# Side-chain changes in a minibinder against a DUF4468 protein

The target was the DUF4468 domain-containing protein from Hymenobacter sp. CRA2.

Target sequence: MGSIGALAQGSQVASAPATPVLAPIPVDSGTQIIRYTAVVPMANASQAVLFGRASTWFATPQRRSQVYLRVAEPEAGLVVGQVVTDIDMPGLGNLLFQKQLFCTVKLAVKDGRYKYELTDFYFQDYPSAGTPCPGIEPAERFLDASVPFMTPRRMQNHQRQLQLVAQQLTRSIAGAMKEDESW

Starting binder sequence: MKSREEMANILMSHITSRKDMEIPEVSVEESKGFIEVLEEKIKAGEFSSAEDRRNAIYFLQSFYEDLEDREKQ

This is the structural model for those sequences.
């Protein structure tokens, strides 16, 4: 079947070498949930080979991200995990507020293809010392100008960070799935 | 100029009621006073919910962004 994620990412044009153009944030029209998904052909690669590559991707250290494997089912060709990425946010006066962006990465593999799905995006504040309840916000809040306390600047900053993370993850996955490293 | 208690009451009323959070059109001096009071509240961490605390942090960010914009004029 056709790939909804591939259609959502089509036609982005880089306008200048110094400023890359980021793909729009894809939203499932029925659920209004952020969802990056694509089916990528992988000629001459078996499910077993692709499963090994997907598993290796989850085990490989990422520069700004922690990766936590949740499900690995070789017979189903399924690897699922959570990725936690450190986010560059502007400072707030005398207070330091660091955030992380969470998402679920699902890799489904079959002979000759793989599918990725990035969903369940949310931002979480790092707990301050003595703060027992970290702030958790579904990323969809930053797509909605009617949310209380929302500003255009805050929406743009969070959306840009999400776009950068999604781009980094999908490119990293593509690289790992194409790796021809055999031992 | 409003007292620190008045500023705290205004800030907490907005945070608790979740009403329109656009930064008030106040003088630079009053804005700095609001910032100090709001920082104190956030550092103390005495909010009834994690959502209220998050909203207070965003309110503070908006105050700082407004001050930065005014200083560039």
């Amino acid at each position: 079947m056709g790939s909804i994620g591939a259609l959502a990412q089509g036609s982005q044009v880089a306008s200048a070498p110094a400023t890359p153009v980021l793909a729009p944030i894809p939203v499932d029209s029925g659920t209004q949930i952020i969802r990056y998904t694509a089916v990528v052909p992988m000629a001459n690669a078996s499910q077993a080979v692709l499963f090994g590559r997907a598993s290796t991707w989850f085990a490989t250290p990422q520069r700004r991200s922690q990766v936590y494997l949740r499900v690995a089912e070789p017979e189903a060709g399924l690897v699922v995990g959570q990725v936690v990425t450190d986010i560059d946010m502007p400072g707030l006066g005398n207070l330091l507020f660091q955030k992380q962006l969470f998402c679920t990465v699902k890799l489904a593999v079959k002979d000759g293809r793989y599918k990725y799905e990035l969903t369940d995006f949310y931002f979480q504040d790092y707990p301050s010392a003595g703060t027992p309840c970290p702030g958790i916000e579904p990323a969809e809040r930053f797509l909605d100008a009617s949310v209380p306390f929302m500003t255009p600047r805050r929406m743009q900053n969070h959306q840009r960070q999400l776009q950068l993370v999604a781009q980094q993850l999908t490119r990293s996955i593509a690289g790992a799935m194409k790796e021809d490293e055999s031992w | 100029m409003k007292s620190r208690e008045e500023m705290a009451n205004i800030l907490m009323s907005h945070i608790t009621s979740r009403k329109d959070m656009e930064i008030p059109e106040v003088s630079v001096e009053e804005s700095k006073g609001f910032i100090e009071v709001l920082e104190e509240k956030i550092k103390a961490g005495e909010f009834s919910s994690a959502e209220d605390r998050r909203n207070a942090i965003y309110f503070l960010q908006s105050f700082y962004e407004d001050l930065e914009d005014r200083e560039k004029q």

Every structure and every effect on binding described here was computed rather than measured.

## p.Tyr58Asp

The first mutant replaced Tyr58, in the binder's third helix, with aspartate. The tyrosine lay against target Glu137, Phe142 and Arg154, hydrogen bonding to Glu137 and, through its backbone, to Arg154.

Predicted affinity decreased, so the starting design remained the reference, our best design so far. Asp58 formed a salt bridge with target Arg141, but lost Phe142 and put a negative charge beside Glu137. Repulsion and lost aromatic packing probably outweighed the new pairing.

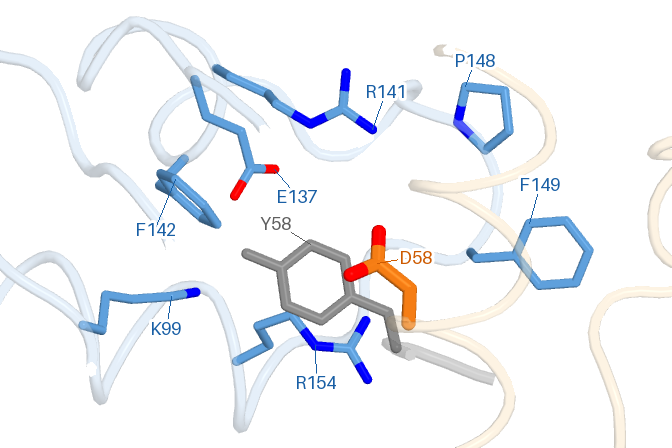
Binder p.Tyr58Asp is shown near Glu137, Arg141, Phe142 and Arg154 of the target, with the old side chain gray, the new one orange and target residues blue. These views use one predicted model apiece and draw its polar contacts as dashes; the discussion ignores those that don't recur across predictions.

## p.Ile15Ala and p.Met21Glu

Next, binder Ile15 in the first helix became alanine, and Met21 in a loop became glutamate. Both had only grazed target Phe149.

This mutant was expected to be a weaker binder. Ala15 still grazed the ring, while Glu21 found no lasting partner. Removing hydrophobic material near Phe149 may have hurt, though the two changes could not be separated.

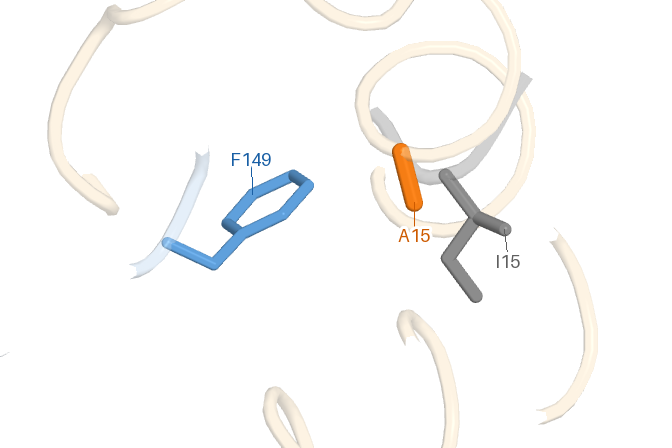
Binder p.Ile15Ala is shown beside target Phe149.

## p.Lys19Pro

Proline took the place of Lys19, a binder loop residue that just reached target Phe149.

The modelled interface deteriorated, even though Pro19 rested against target Pro148. The contacts did not explain this; perhaps proline's restricted backbone suited the loop poorly.

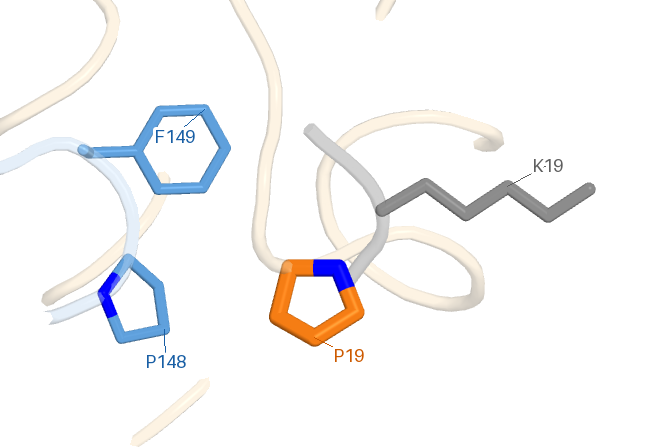
Binder p.Lys19Pro appears near target Pro148 and Phe149, with the old binder laid onto the new pose.

## p.Lys19Glu and p.Phe59Leu

The same lysine, at the fringe of target Phe149, now became glutamate. Alongside it, third-helix Phe59, which had no consistent target contact, became leucine.

Predicted affinity increased, and this mutant became the reference. Leu59 settled against target Phe149, while Glu19 stayed peripheral. Binder Tyr58 also gained a hydrogen bond to target Arg141 and contact with Met150. Leucine may have fitted beside Phe149 more easily than a rigid ring, but neither change was tested alone.

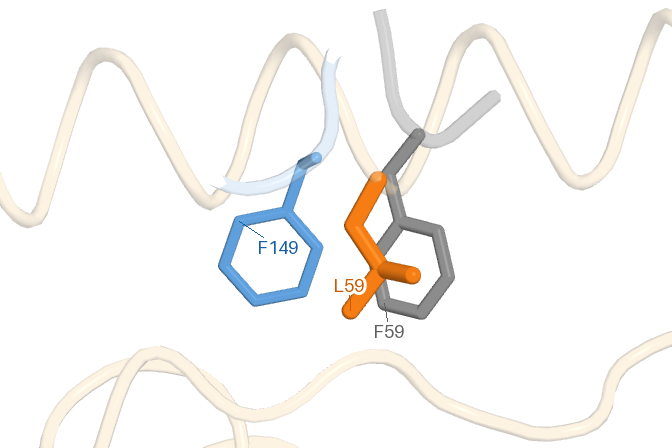
Binder p.Phe59Leu is shown with target Phe149.

## p.Ser62Leu

Further along the third helix, binder Ser62 hydrogen bonded to target Arg154. This mutant put leucine there.

Predicted affinity decreased sharply, and the binder could no longer be placed reliably on the target. Leucine lacks the hydroxyl and needs more room, so a lost bond and crowding were both plausible causes.

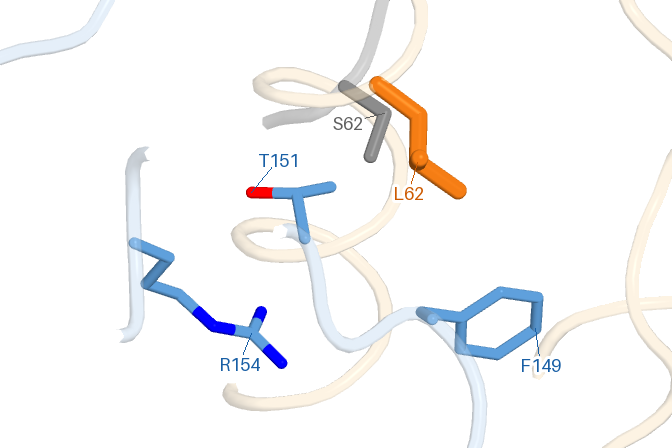
Binder p.Ser62Leu is shown among target Phe149, Thr151 and Arg154.

## p.Leu60Lys

Leu60, also in the third helix, had no persistent contact with the target. It was changed to lysine.

The result was expected to be a weaker binder. Lys60 found no partner either. Binder Asp20 gained a hydrogen bond to the backbone of target Phe149, but binder Ile42, Arg53 and Arg54 lost interactions with target Pro132, Cys133 and Pro134, respectively. The new charge may have disturbed how the binder's helices sat against that loop.

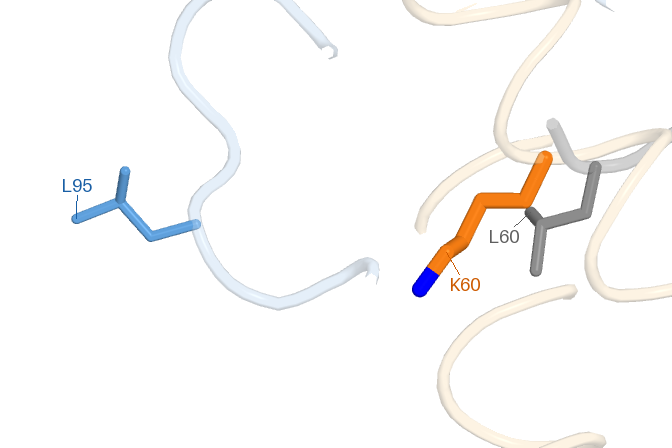
Binder p.Leu60Lys appears with target Leu95.

## p.Ile15Val

Back in the first helix, Ile15, which skimmed target Phe149, was shortened to valine.

Predicted affinity was essentially unchanged, and the reference was kept. Val15 made the same marginal contact, suggesting that the missing methyl group mattered little.

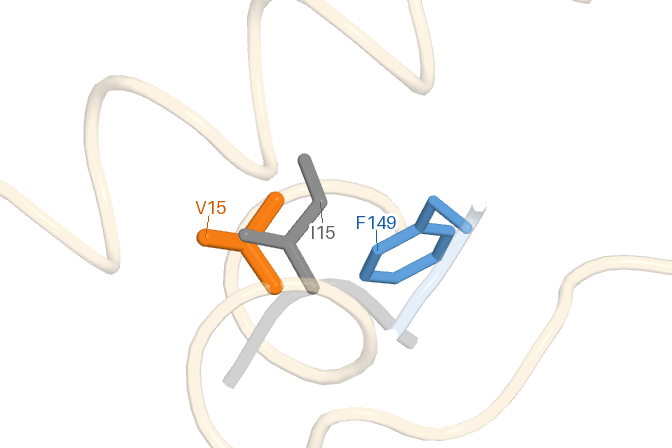
Binder p.Ile15Val is shown beside target Phe149.

## p.Glu39Asp and p.Ser62Glu

Here Glu39, a second-helix residue with no stable target partner, became aspartate. Ser62, the hydrogen-bond partner of target Arg154, became glutamate.

The modelled interface deteriorated severely, leaving no trustworthy binding arrangement. An acid near arginine might look attractive, but glutamate may have been too long for this site. That would agree with the leucine result, although p.Glu39Asp could have contributed.

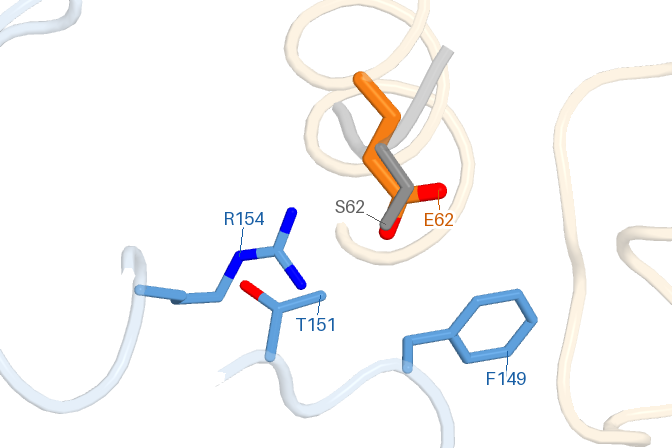
Binder p.Ser62Glu is shown with target Phe149, Thr151 and Arg154.

## p.Glu19Met and p.Ser62Trp

This mutant exchanged loop residue Glu19, scarcely in contact with target Phe149, for methionine. It also replaced Ser62, bonded to target Arg154, with tryptophan.

Predicted affinity decreased. Met19 had no regular partner, and Trp62 leaned on target Thr151 without the Arg154 bond. The binder shifted, gaining contacts with target Leu95, Asp125 and Thr131 while losing others with Pro132, Cys133 and Pro148. Accommodating the large ring may have driven that movement, but methionine's share was unresolved.

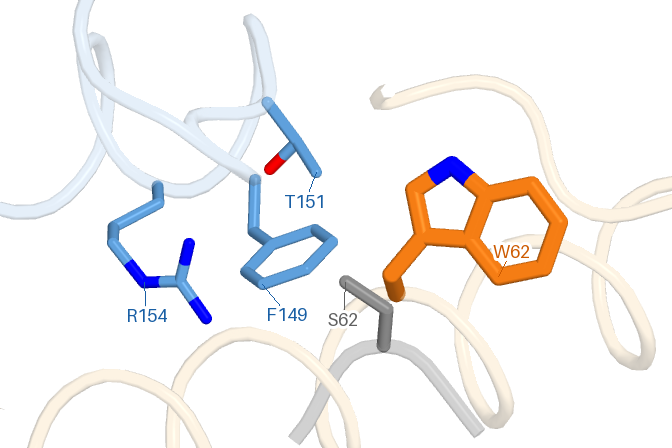
Binder p.Ser62Trp appears among target Phe149, Thr151 and Arg154.

## p.Arg54Val

Third-helix Arg54 became valine. The arginine had lain against target Pro134, hydrogen bonded to the backbones of Pro134 and Ile136, and formed a salt bridge with Glu137. It also sat near the positive charge of target Arg141.

The modelled interface deteriorated. In a shifted pose, Val54 touched only target Glu137. Binder Arg53 and Tyr58 found new partners, including target Asp125 and Lys99, but contacts along target Pro132 to Pro134 disappeared. Valine probably offered too little packing to repay the lost bonds.

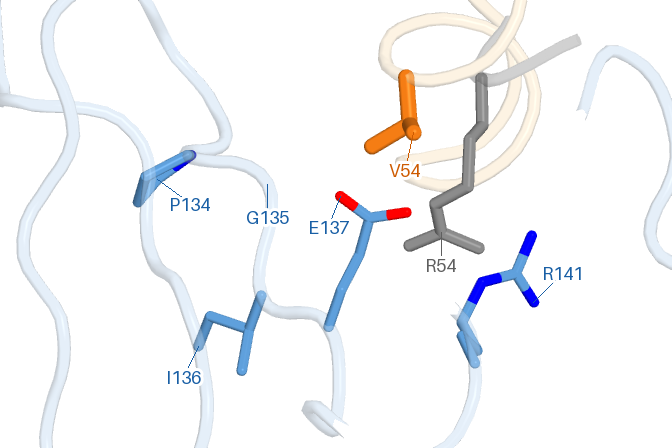
Binder p.Arg54Val is shown near target Pro134, Ile136, Glu137 and Arg141.

## p.Arg54Leu

The same arginine, with its bonds to the target backbone and Glu137 and its proximity to Arg141, was then changed to leucine.

Predicted affinity increased greatly, making this mutant the new reference. Leu54 nestled against target Asp125, Gly135 and Glu137. The binder again shifted and gave up contacts along target Pro132 to Pro134. Its Ile42 and Lys43 now met target Leu95, and its Arg53 paired with target Asp125.

Relief of repulsion from Arg141 seemed insufficient as an explanation, because valine also removed the charge. Leucine's longer reach and greater preference for helices probably made the difference.

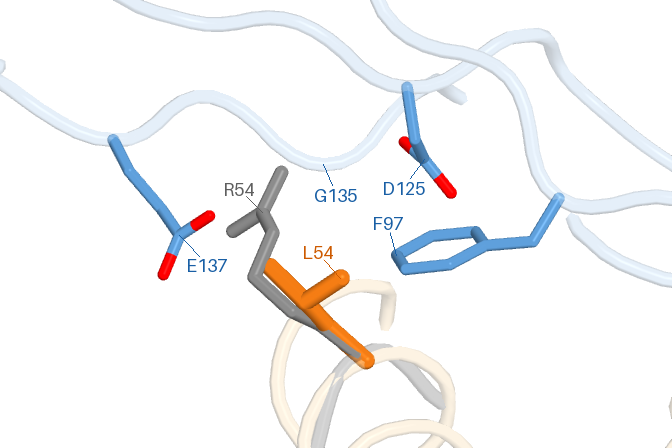
Binder p.Arg54Leu appears with target Phe97, Asp125, Gly135 and Glu137, with the old binder laid onto the new pose.

## p.Gln61Glu

Binder Gln61, in the third helix, rested on target Leu92 and hydrogen bonded to Arg154. It became glutamate, similar in shape but charged.

This mutant was expected to be a much weaker binder. Glu61 kept the Leu92 contact and even formed a salt bridge with Arg154. Despite some new contacts elsewhere, binder Tyr58 lost its packing against target Phe97 and its hydrogen bond to Lys99. Removing water from a charge beside hydrophobic Leu92 may have cost more than the bridge returned.

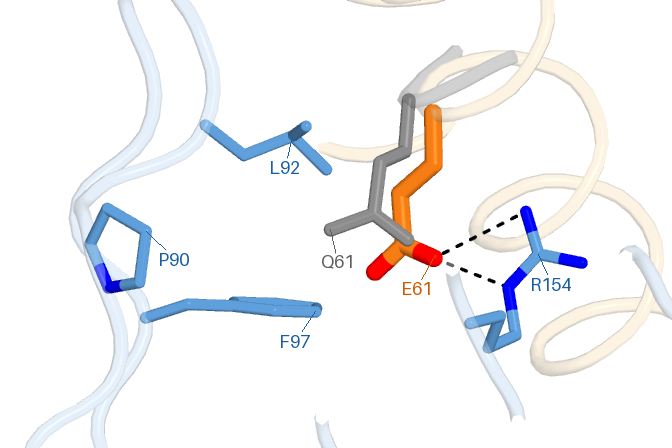
Binder p.Gln61Glu is shown among target Pro90, Leu92, Phe97 and Arg154.

## p.Val26Ile and p.Gln61Glu

Glutamate again replaced Gln61, the partner of target Leu92 and Arg154. This time Val26, a binder loop residue without sustained target contact, also became isoleucine.

Predicted affinity decreased relative to the reference. Glu61 again bridged to target Arg154, and binder Tyr58 again lost target Phe97, consistent with a poorly tolerated charge. The setback was smaller than with glutamate alone, but Ile26 made no lasting target contact that could explain why.

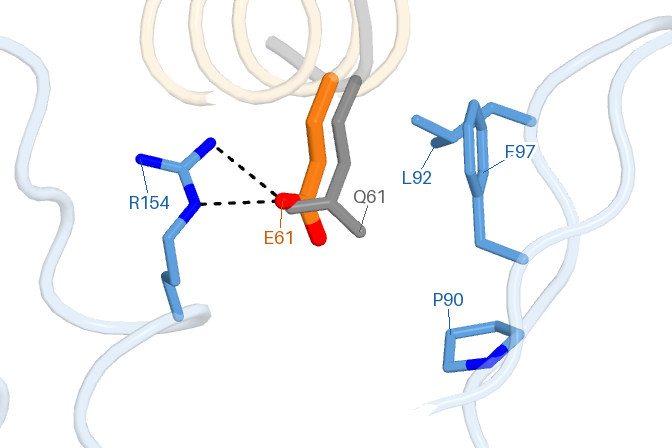
Binder p.Gln61Glu in the double mutant appears with target Pro90, Leu92, Phe97 and Arg154.

## p.Arg18Ala and p.Ala50Ser

Binder loop residue Arg18, which lay against target Pro148, became alanine. Third-helix Ala50, lightly brushing target Cys133, Pro134 and Gly135, became serine.

The modelled interface deteriorated markedly. Ala18 hardly reached Pro148, Ser50 brushed only Cys133, and binder Asp20 lost contact with target Phe149. A loosened binder loop or an unsatisfied serine hydroxyl could have been responsible; the pair did not distinguish them.

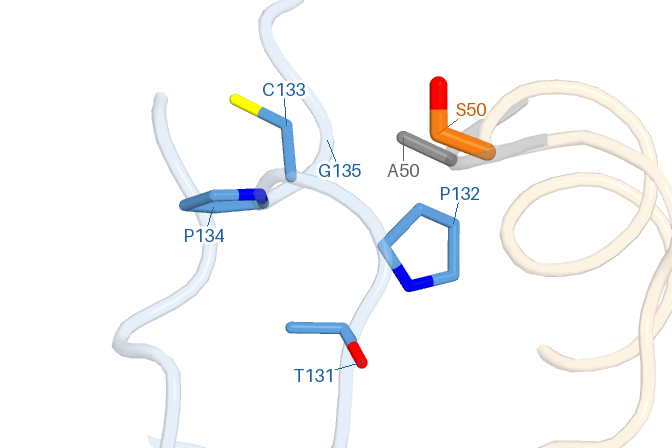
Binder p.Ala50Ser is shown beside the target stretch from Thr131 to Gly135.

## p.Asp20Phe and p.Leu54Glu

Binder Asp20, resting on target Phe149 from its loop, became phenylalanine. Leu54, seated against target Asp125, Gly135 and Glu137, became glutamate.

Predicted affinity decreased steeply, and no dependable pose emerged. Placing an acid between two target acids was a likely cause, although the bulky Phe20 might also have interfered.

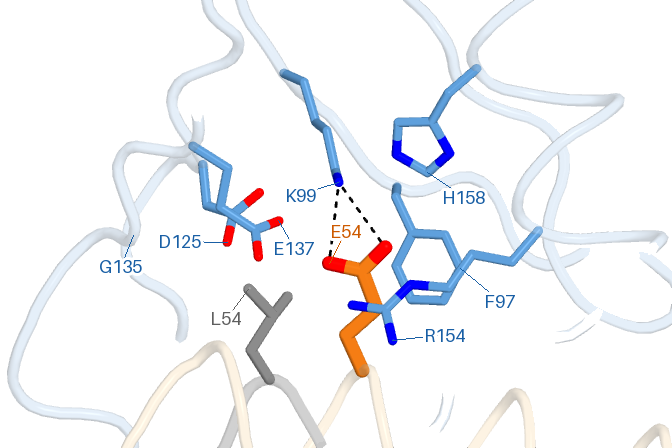
Binder p.Leu54Glu is shown near target Lys99, Asp125, Gly135 and Glu137.

## The design with p.Lys19Glu, p.Arg54Leu and p.Phe59Leu

The best design overall carried these three changes. Its interface was modelled with confidence, and it was expected to be a much stronger binder than the starting design.

Final binder sequence: MKSREEMANILMSHITSREDMEIPEVSVEESKGFIEVLEEKIKAGEFSSAEDRLNAIYLLQSFYEDLEDREKQ

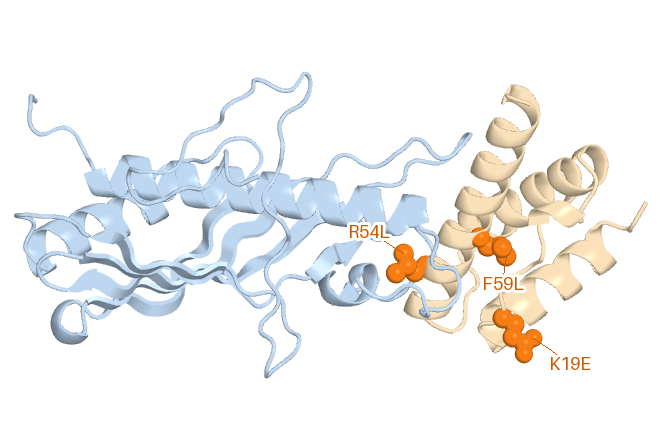
The whole final complex shows the target in pale blue, the binder in pale orange and the changed side chains as orange spheres.

## What the predictions favored

The binder's third helix carried most of the interface. The predictions favored leucine at position 54, against target Asp125, Gly135 and Glu137, and tyrosine at 58, packing against target Phe97 and Phe142 while bonding to Lys99 and Glu137. Facing target Arg154, they preferred neutral hydrogen-bonding residues: glutamine at 61 and a small serine at 62.

Around this core, binder Ile42, Ile57, Leu60 and Tyr64 covered the target's hydrophobic Leu92, Leu95 and Phe97. Binder Arg18, Asp20 and Leu59 met target Pro148 and Phe149, while binder Arg53 and Asp69 formed salt bridges with target Asp125 and Arg153, respectively. Several of these positions were never varied.

The predictions argued against acids at binder positions 58 and 61, bulk at 62, valine at 54, lysine at 60 and proline at 19. Paired changes also cast doubt on glutamate at 54 and on shortening Arg18. Against this target, they favored well-fitted packing and existing hydrogen bonds at positions 58 and 61 over an extra salt bridge.